# Side-chain swaps in a nanobody against an Spx/MgsR family regulator

## The starting design

The starting design is a 126-residue nanobody modelled against an Spx/MgsR family RNA polymerase-binding regulatory protein from Bacteria candidate phyla.

Target sequence: MTTTIYGIPNCQTVQKALKWLDNNNIAYTFWDYKKLGIDKSHLEKWCNMHTWQKVLNQSGMMWRKASPEAKEKVIDQASAIEYMITTPTSIKRPIIESDSKIVIGFNPESYATIFG

Starting nanobody: EVQLLESGGGLVQAGDSLRLSCAASGRTFSVLVMGWFRQAPGKEREFVAAIGPIGSSTYYADSVKGRFTISRDNAKNTVYLQMNSLKPEDTAIYYCAASEIGLPSRLRRLSLYSYWGQGTQVTVSS

Backbone model:
């Protein structure tokens, strides 16, 4: 079982998820997508599994401060992915990928089901 | 690849304090589990302390708990080991180690760590 957690270092929900994985002795790698970026193929996989609306953080400060022109251009999966590649802090965090399963956000019930 | 360089070792008296540093280069430091191990003359390398990615969790060998503190500064790509109330049995070469894998049940094992420093000598005289 290969588990990767994606996020940024200074995020409380990412820290909660890491603590959950540690407390449950789940092996993982951590991907800091603010520093390392995220490629199109990962975003496509996540949006295919969950929809782009769930992957893009439209309730955060980054989105609220985005220009009206930027917001108007984000109308579908392709445009959302282009936006998230250039603005990785707009991606919801954390995202946990384990084999073929993808969980968006800190969701201990989903984690318990996947890691069982 | 990750390169690790320890510093801060030396000769001290029992009861003294000493802070070791380990500078990391190569990969993004924030994703790494960082650890300290030590090897006394004639003994096997043993676990001292570990700290999870971004500083999420810390772990200690029973023999150093309460005396040693591991910390990290992600802006400086550096992990530290603050060693207080040093004893002669703390005399060893101290090694910095790193892994891309978080797994608390294996953090005490050498085999989890893919990257190692050259070590720094700590000598505690009575």
């Amino acid at each position: 079982m290969t588990t990767t957690i994606y996020g940024i270092p200074n995020c409380q929900t990412v820290q909660k998820a890491l603590k959950w994985l540690d407390n449950n002795n789940i092996a993982y790698t951590f991907w800091d997508y603010k520093k390392l970026g995220i490629d199109k193929s990962h975003l496509e996989k996540w949006c295919n599994m969950h929809t782009w609306q769930k992957v893009l953080n439209q309730s955060g400060m980054m989105w609220r401060k985005a220009s009206p022109e930027a917001k108007e251009k984000v109308i579908d999966q392709a445009s959302a992915i282009e936006y998230m590649i250039t603005t990785p802090t707009s991606i919801k965090r954390p995202i946990i990928e384990s084999d073929s399963k993808i969980v968006i956000g800190f969701n201990p019930e989903s984690y318990a089901t996947i890691f069982g | 690849e990750v390169q690790l360089l320890e510093s801060g070792g030396g000769l001290v008296q029992a009861g003294d304090s000493l802070r070791l540093s380990c500078a990391a280069s190569g990969r993004t430091f924030s994703v790494l589990v960082m650890g300290w191990f030590r090897q006394a003359p004639g003994k096997e390398r043993e676990f001292v302390a570990a700290i999870g990615p971004i500083g999420s969790s810390t772990y200690y060998a029973d023999s150093v708990k309460g005396r040693f503190t591991i910390s990290r500064d992600n802006a400086k790509n550096t992990v530290y080991l603050q060693m207080n109330s040093l004893k002669p049995e703390d005399t060893a070469i101290y090694y910095c180690a790193a892994s891309e894998i978080g797994l608390p049940s294996r953090l005490r094992r050498l085999s989890l760590y893919s990257y190692w420093g050259q070590g720094t000598q700590v000598t505690v005289s009575s």

Numbering is sequential along each chain and follows no antibody scheme. All structures and outcomes here are computed predictions of the interface, not measurements.

All three binding loops meet the target. CDR1 lies against target Phe30, Asp32, Lys35 and Leu36, while CDR2 covers target Pro9, Leu18, Asp22, Tyr28 and Phe30. CDR3 follows the target from Asp22, in a helix, into the loop carrying Asn25, Ala27 and Tyr28.

## T28Q

Binder Thr28, in CDR1, rests against target Lys35 and Leu36. Under T28Q, interaction with the target is predicted to be disfavoured. Glutamine only grazes Leu36, and binder Ser56 loses contact with target Leu18. The compact threonine may fit this surface better.

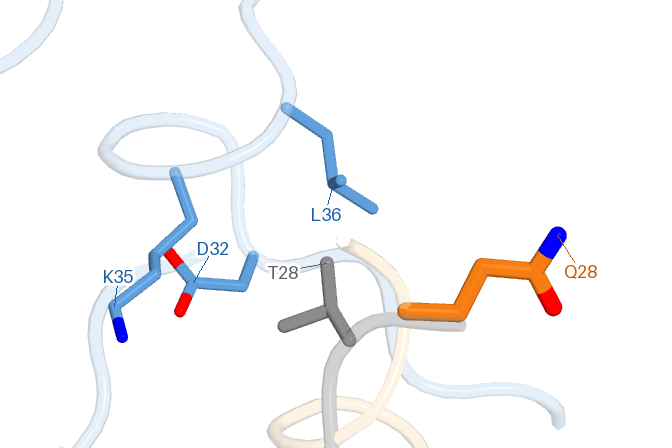
T28Q beside target Asp32, Lys35 and Leu36, with the old side chain gray, the new one orange and target residues blue. Only one of the repeated predictions is pictured each time, with dashes for its possible hydrogen bonds; the description keeps to bonds found in a majority of the models.

## I54V and I101F

Binder Ile54 sits against target Pro9, Leu18 and Phe30, while binder Ile101 brushes target Tyr28. After I54V and I101F, the nanobody is expected to bind far more loosely. No reliable pose emerges. Lost hydrophobic contact or crowding by phenylalanine could be responsible, but the swaps cannot be separated.

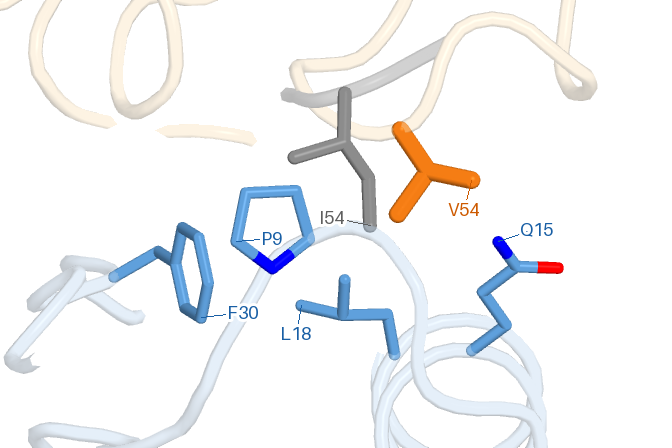
I54V laid onto the earlier pose, with target Pro9, Gln15, Leu18 and Phe30.

## S30R and L103I

Binder Ser30 hydrogen-bonds to target Asp32, and binder Leu103 lies against target Asn25 and Ala27. Together, S30R and L103I amount to a large loss in predicted binding. The nanobody's placement becomes uncertain, and neither swap can be blamed alone.

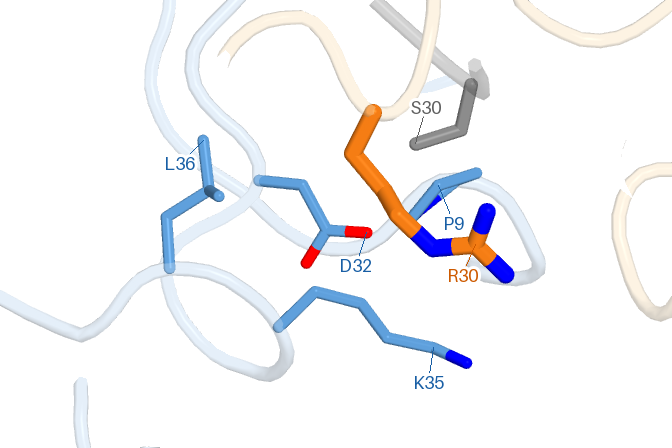
S30R with target Pro9, Asp32, Lys35 and Leu36.

## G55L

Binder Gly55, in CDR2, has no stable target contact. For G55L, predicted binding improves. Leucine nestles against Gln15, Leu18 and Lys19 on a target helix. The added burial apparently outweighs the loss of binder Ser30's hydrogen bond and of the contacts from binder Pro53 and Ser56 to target Phe30 and Leu18, respectively. This becomes the best design so far.

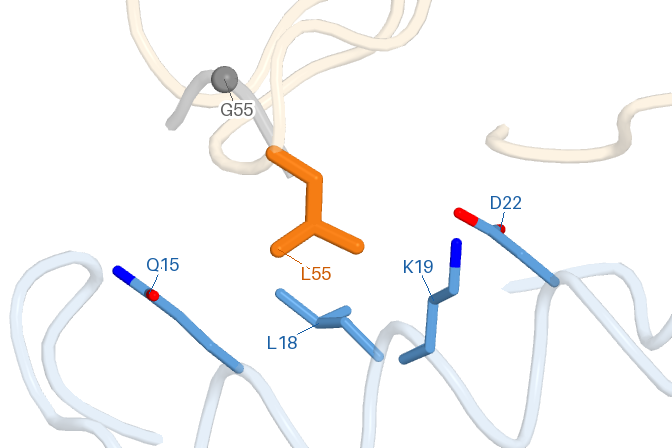
G55L with target Gln15, Leu18, Lys19 and Asp22.

## S105D

Binder Ser105, in CDR3, makes backbone and side-chain hydrogen bonds with target Asn25. Under S105D, the modelled interaction is strongly disfavoured. The complex has no dependable pose, perhaps because aspartate is larger, charged and unable to donate a hydrogen bond as a hydroxyl does.

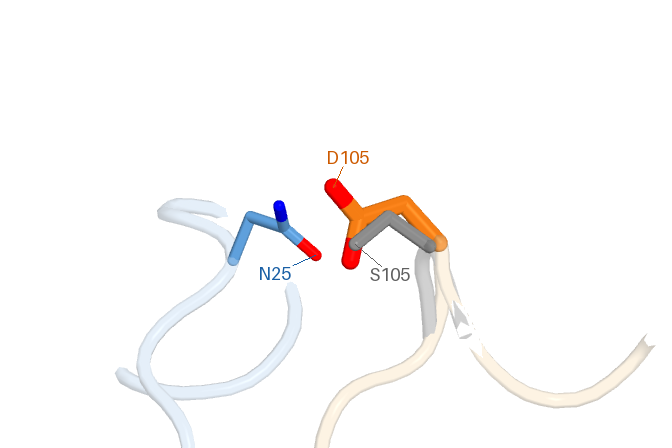
S105D laid onto the earlier pose, with target Asn25.

## L55A

L55A shortens the binder leucine that covers target Gln15, Leu18 and Lys19. After this swap, the nanobody is predicted to bind much more loosely. Its position is unresolved, and a methyl group is probably too short to replace leucine against the helix.

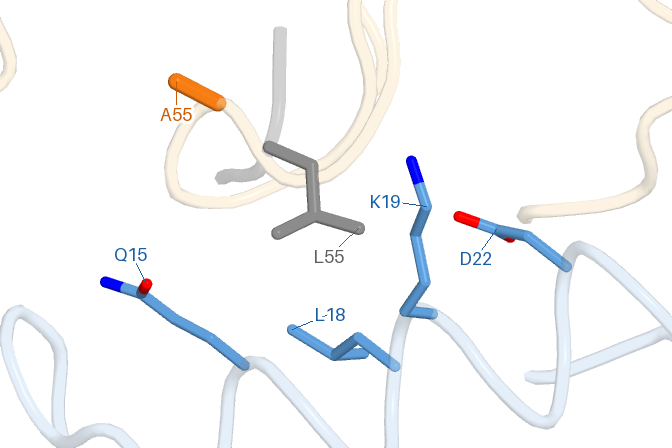
L55A with target Gln15, Leu18, Lys19 and Asp22.

## I101T

In the best design so far, binder Ile101 skims target Ala27, Tyr28 and Thr29. I101T counts as a loss for predicted binding. Threonine keeps the same light contacts, so they do not explain the decline.

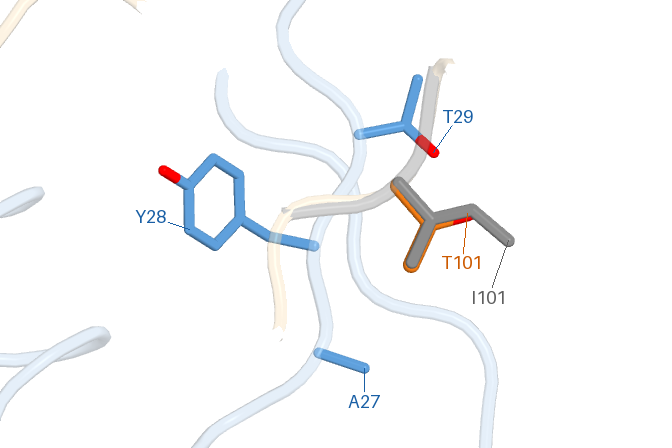
I101T with target Ala27, Tyr28 and Thr29.

## I101P

I101P replaces the same lightly engaged isoleucine with proline. For this design, computed binding deteriorates sharply. No convincing pose remains, possibly because proline constrains the backbone beside binder Gly102, which hydrogen-bonds to target Tyr28.

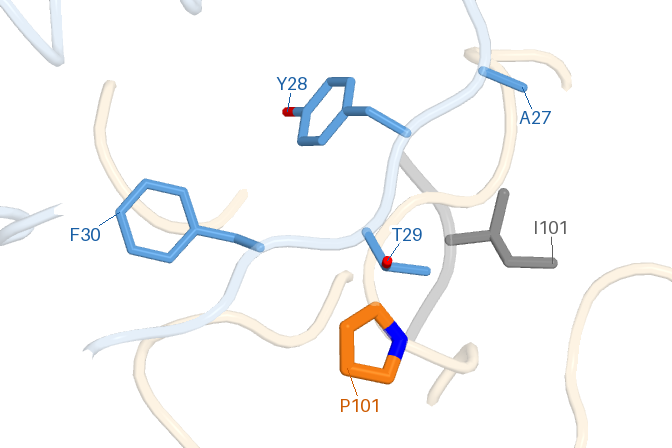
I101P laid onto the earlier pose, with target Ala27, Tyr28, Thr29 and Phe30.

## S105G

S105G removes the binder hydroxyl that bonds to target Asn25. Under this swap, interaction is predicted to be heavily disfavoured. The nanobody cannot be placed reliably. Glycine could still bond through its backbone, which suggests that serine's side chain matters, as a bonding partner or a restraint on the loop.

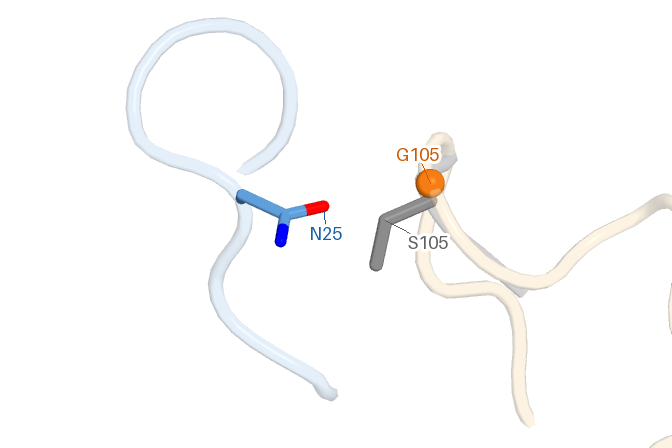
S105G laid onto the earlier pose, with target Asn25.

## L103P

Binder Leu103 leans on target Asn25 and Ala27. After L103P, much looser binding is expected. The pose is uncertain; proline may both reduce the packing surface and distort this stretch of CDR3.

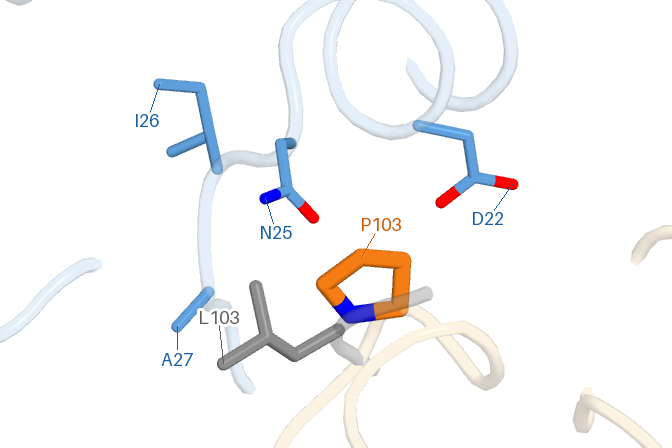
L103P with target Asp22, Asn25, Ile26 and Ala27.

## P104F

Binder Pro104 presses against target Asp22. P104F is a setback for predicted binding. Despite its size, phenylalanine only brushes target Asp22 and Asn25, so the small, rigid proline ring seems the closer fit.

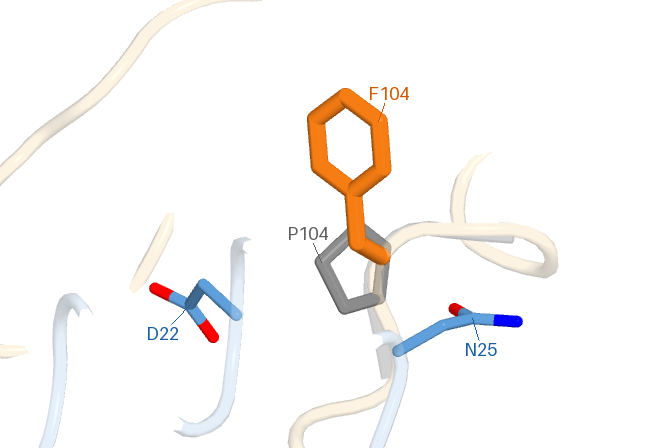
P104F with target Asp22 and Asn25.

## S57T

Binder Ser57 hydrogen-bonds to target Asp22 in the starting design but has no persistent contact in the best design so far. For S57T, modelled binding improves, and the swap is carried forward. Threonine also lacks a stable target contact, leaving the gain unexplained, although its branched side chain might steady CDR2.

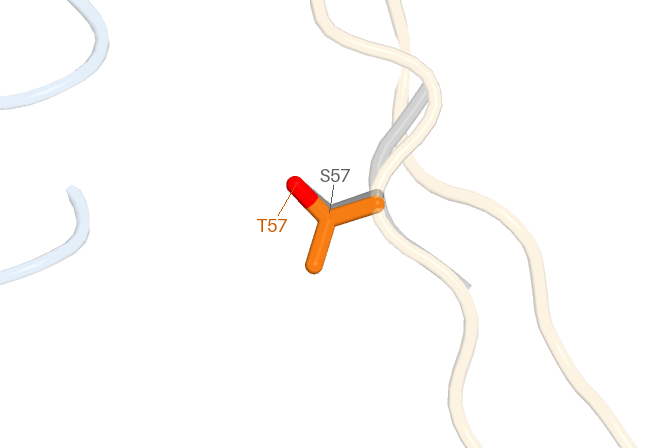
S57T, with no target residue close enough to draw.

## S105V

S105V puts valine in place of the binder serine bonded to target Asn25. Under this swap, the computed interaction is greatly disfavoured. No trustworthy pose results, plausibly because valine adds bulk and has no side-chain group for hydrogen bonding.

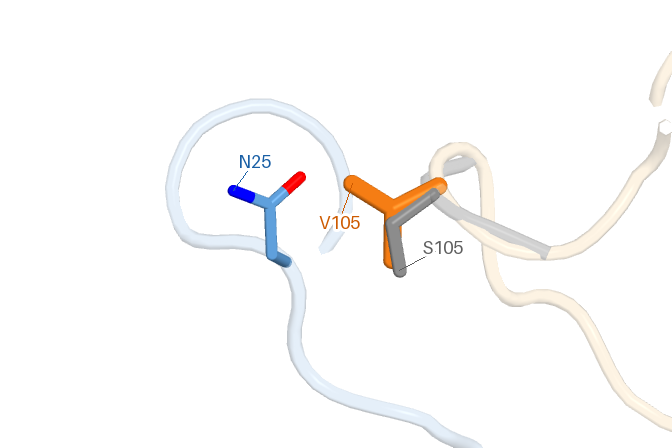
S105V with target Asn25.

## S30E and I101V

Binder Ser30 now has no steady partner, and binder Ile101 still grazes target Ala27, Tyr28 and Thr29. After S30E and I101V, the nanobody is predicted to bind more tightly, and both swaps are kept. Glutamate settles against target Pro9, valine retains the light contacts, and binder Pro53 gains contact with target Tyr28. The added packing may account for the gain, but neither swap can be credited alone.

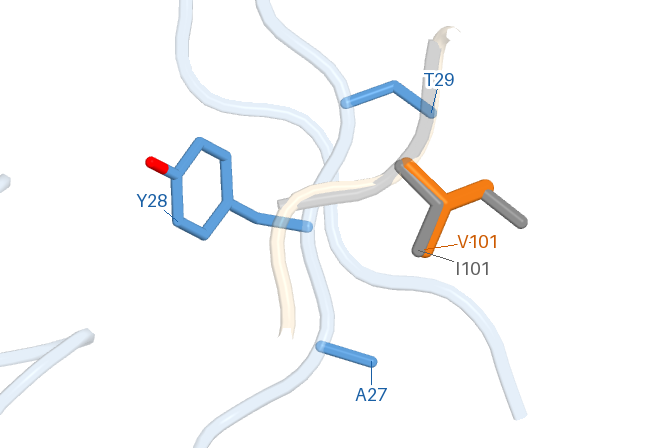
I101V with target Ala27, Tyr28 and Thr29.

## L55R

L55R introduces arginine where binder Leu55 meets target Gln15, Leu18 and Lys19. The swap is a heavy loss for predicted binding. The complex is poorly defined, and a positive charge probably sits badly beside hydrophobic Leu18 and like-charged Lys19.

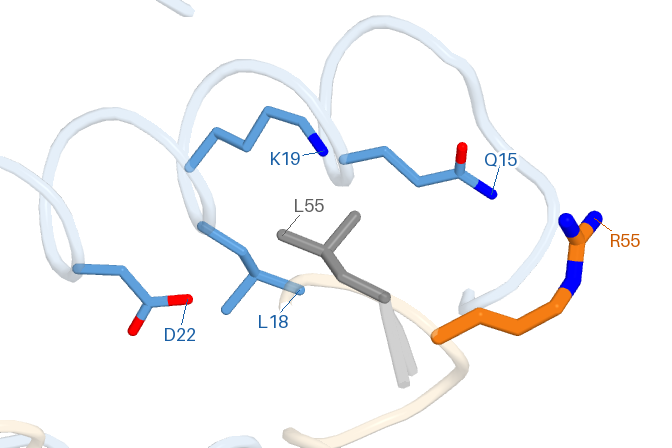
L55R with target Gln15, Leu18, Lys19 and Asp22.

## S105N

S105N offers target Asn25 an amide in place of the binder's hydrogen-bonded hydroxyl. For this design, predicted binding deteriorates severely, with no credible pose. Since aspartate, glycine and valine fare similarly, the site appears to need both serine's small size and its hydroxyl.

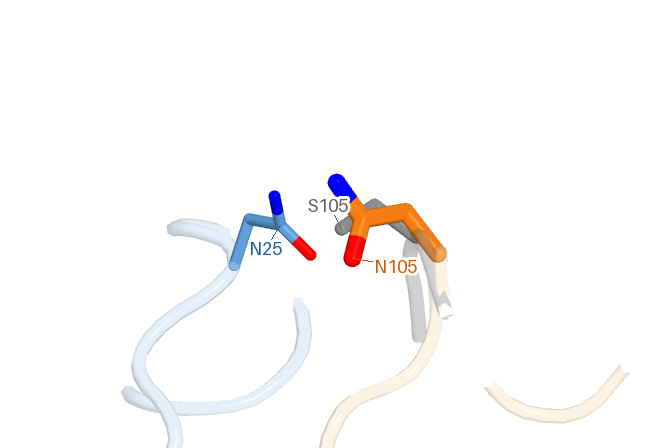
S105N with target Asn25.

## G102A

Binder Gly102 shares a backbone-to-backbone hydrogen bond with target Tyr28. Under G102A, interaction is predicted to be favoured, giving a new best design so far. Alanine preserves the bond and adds packing against Tyr28, although binder Thr28 loses contact with target Leu36. The methyl group likely fills a small gap and may stiffen the loop.

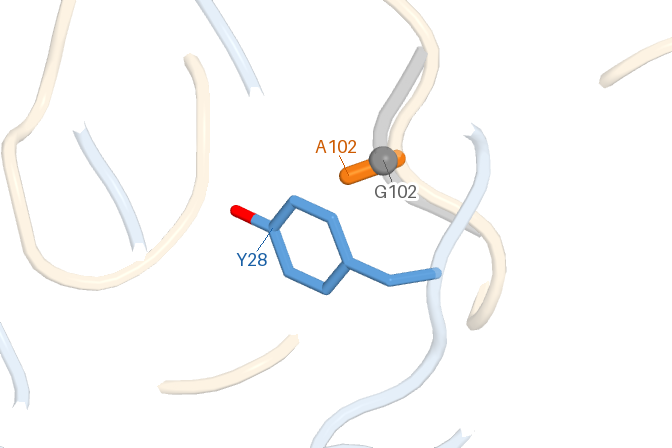
G102A with target Tyr28.

## A102F

Binder Ala102 both bonds to and rests against target Tyr28. After A102F, the nanobody is expected to bind far more loosely. Phenylalanine keeps both interactions and reaches target Asp22, but binder Pro104 loses its contact there. Binder Glu30 also leaves target Pro9 for a salt bridge with target Lys35. The bulky ring seems to shift the interface at a cost that the new contacts do not repay.

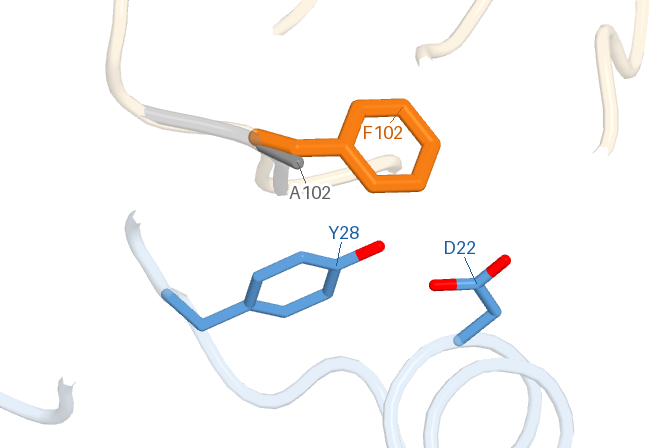
A102F with target Asp22 and Tyr28.

## The final design

The best design overall carries S30E, G55L, S57T, I101V and G102A. Its predicted binding is far better than that of the starting design, and its interface is modelled with confidence.

Final nanobody: EVQLLESGGGLVQAGDSLRLSCAASGRTFEVLVMGWFRQAPGKEREFVAAIGPILSTTYYADSVKGRFTISRDNAKNTVYLQMNSLKPEDTAIYYCAASEVALPSRLRRLSLYSYWGQGTQVTVSS

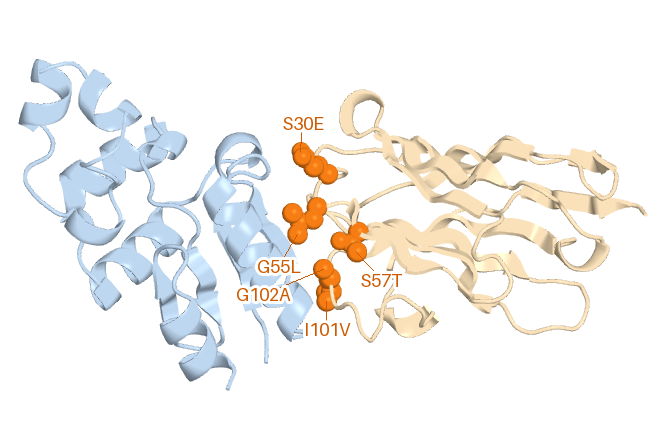
The final complex, with the target pale blue, the binder pale orange and side chains that differ from the start as orange spheres.

## What this target wants from a binder

In CDR2, the predictions favour substantial aliphatic side chains. Binder Leu55 covers target Gln15, Leu18 and Lys19, where neither alanine nor arginine can replace it. Binder Ile54 lies against target Pro9, Leu18 and Phe30, though it is never varied alone. Threonine is preferred to serine at binder position 57 without any stable contact.

In CDR3, they favour a close fit along the target loop. Binder Ala102 combines a backbone hydrogen bond with modest packing on target Tyr28, binder Leu103 spans target Asn25 to Ala27, and binder Pro104 meets target Asp22. Binder Ser105 bonds to target Asn25 and tolerates none of the replacements tried.

Binder Val101 and Glu30, favoured as a pair, touch target Thr29 and Pro9, respectively. Binder Arg27 completes the interface at target Lys35 and Leu36, along with binder Val31 at target Phe30.

Within the binder, the predictions argue against proline at 101 or 103, phenylalanine at 102 or 104, threonine at 101 and glutamine at 28. They favour adding nonpolar surface sized to the available space while preserving the hydrogen bonds to target Asn25 and Tyr28.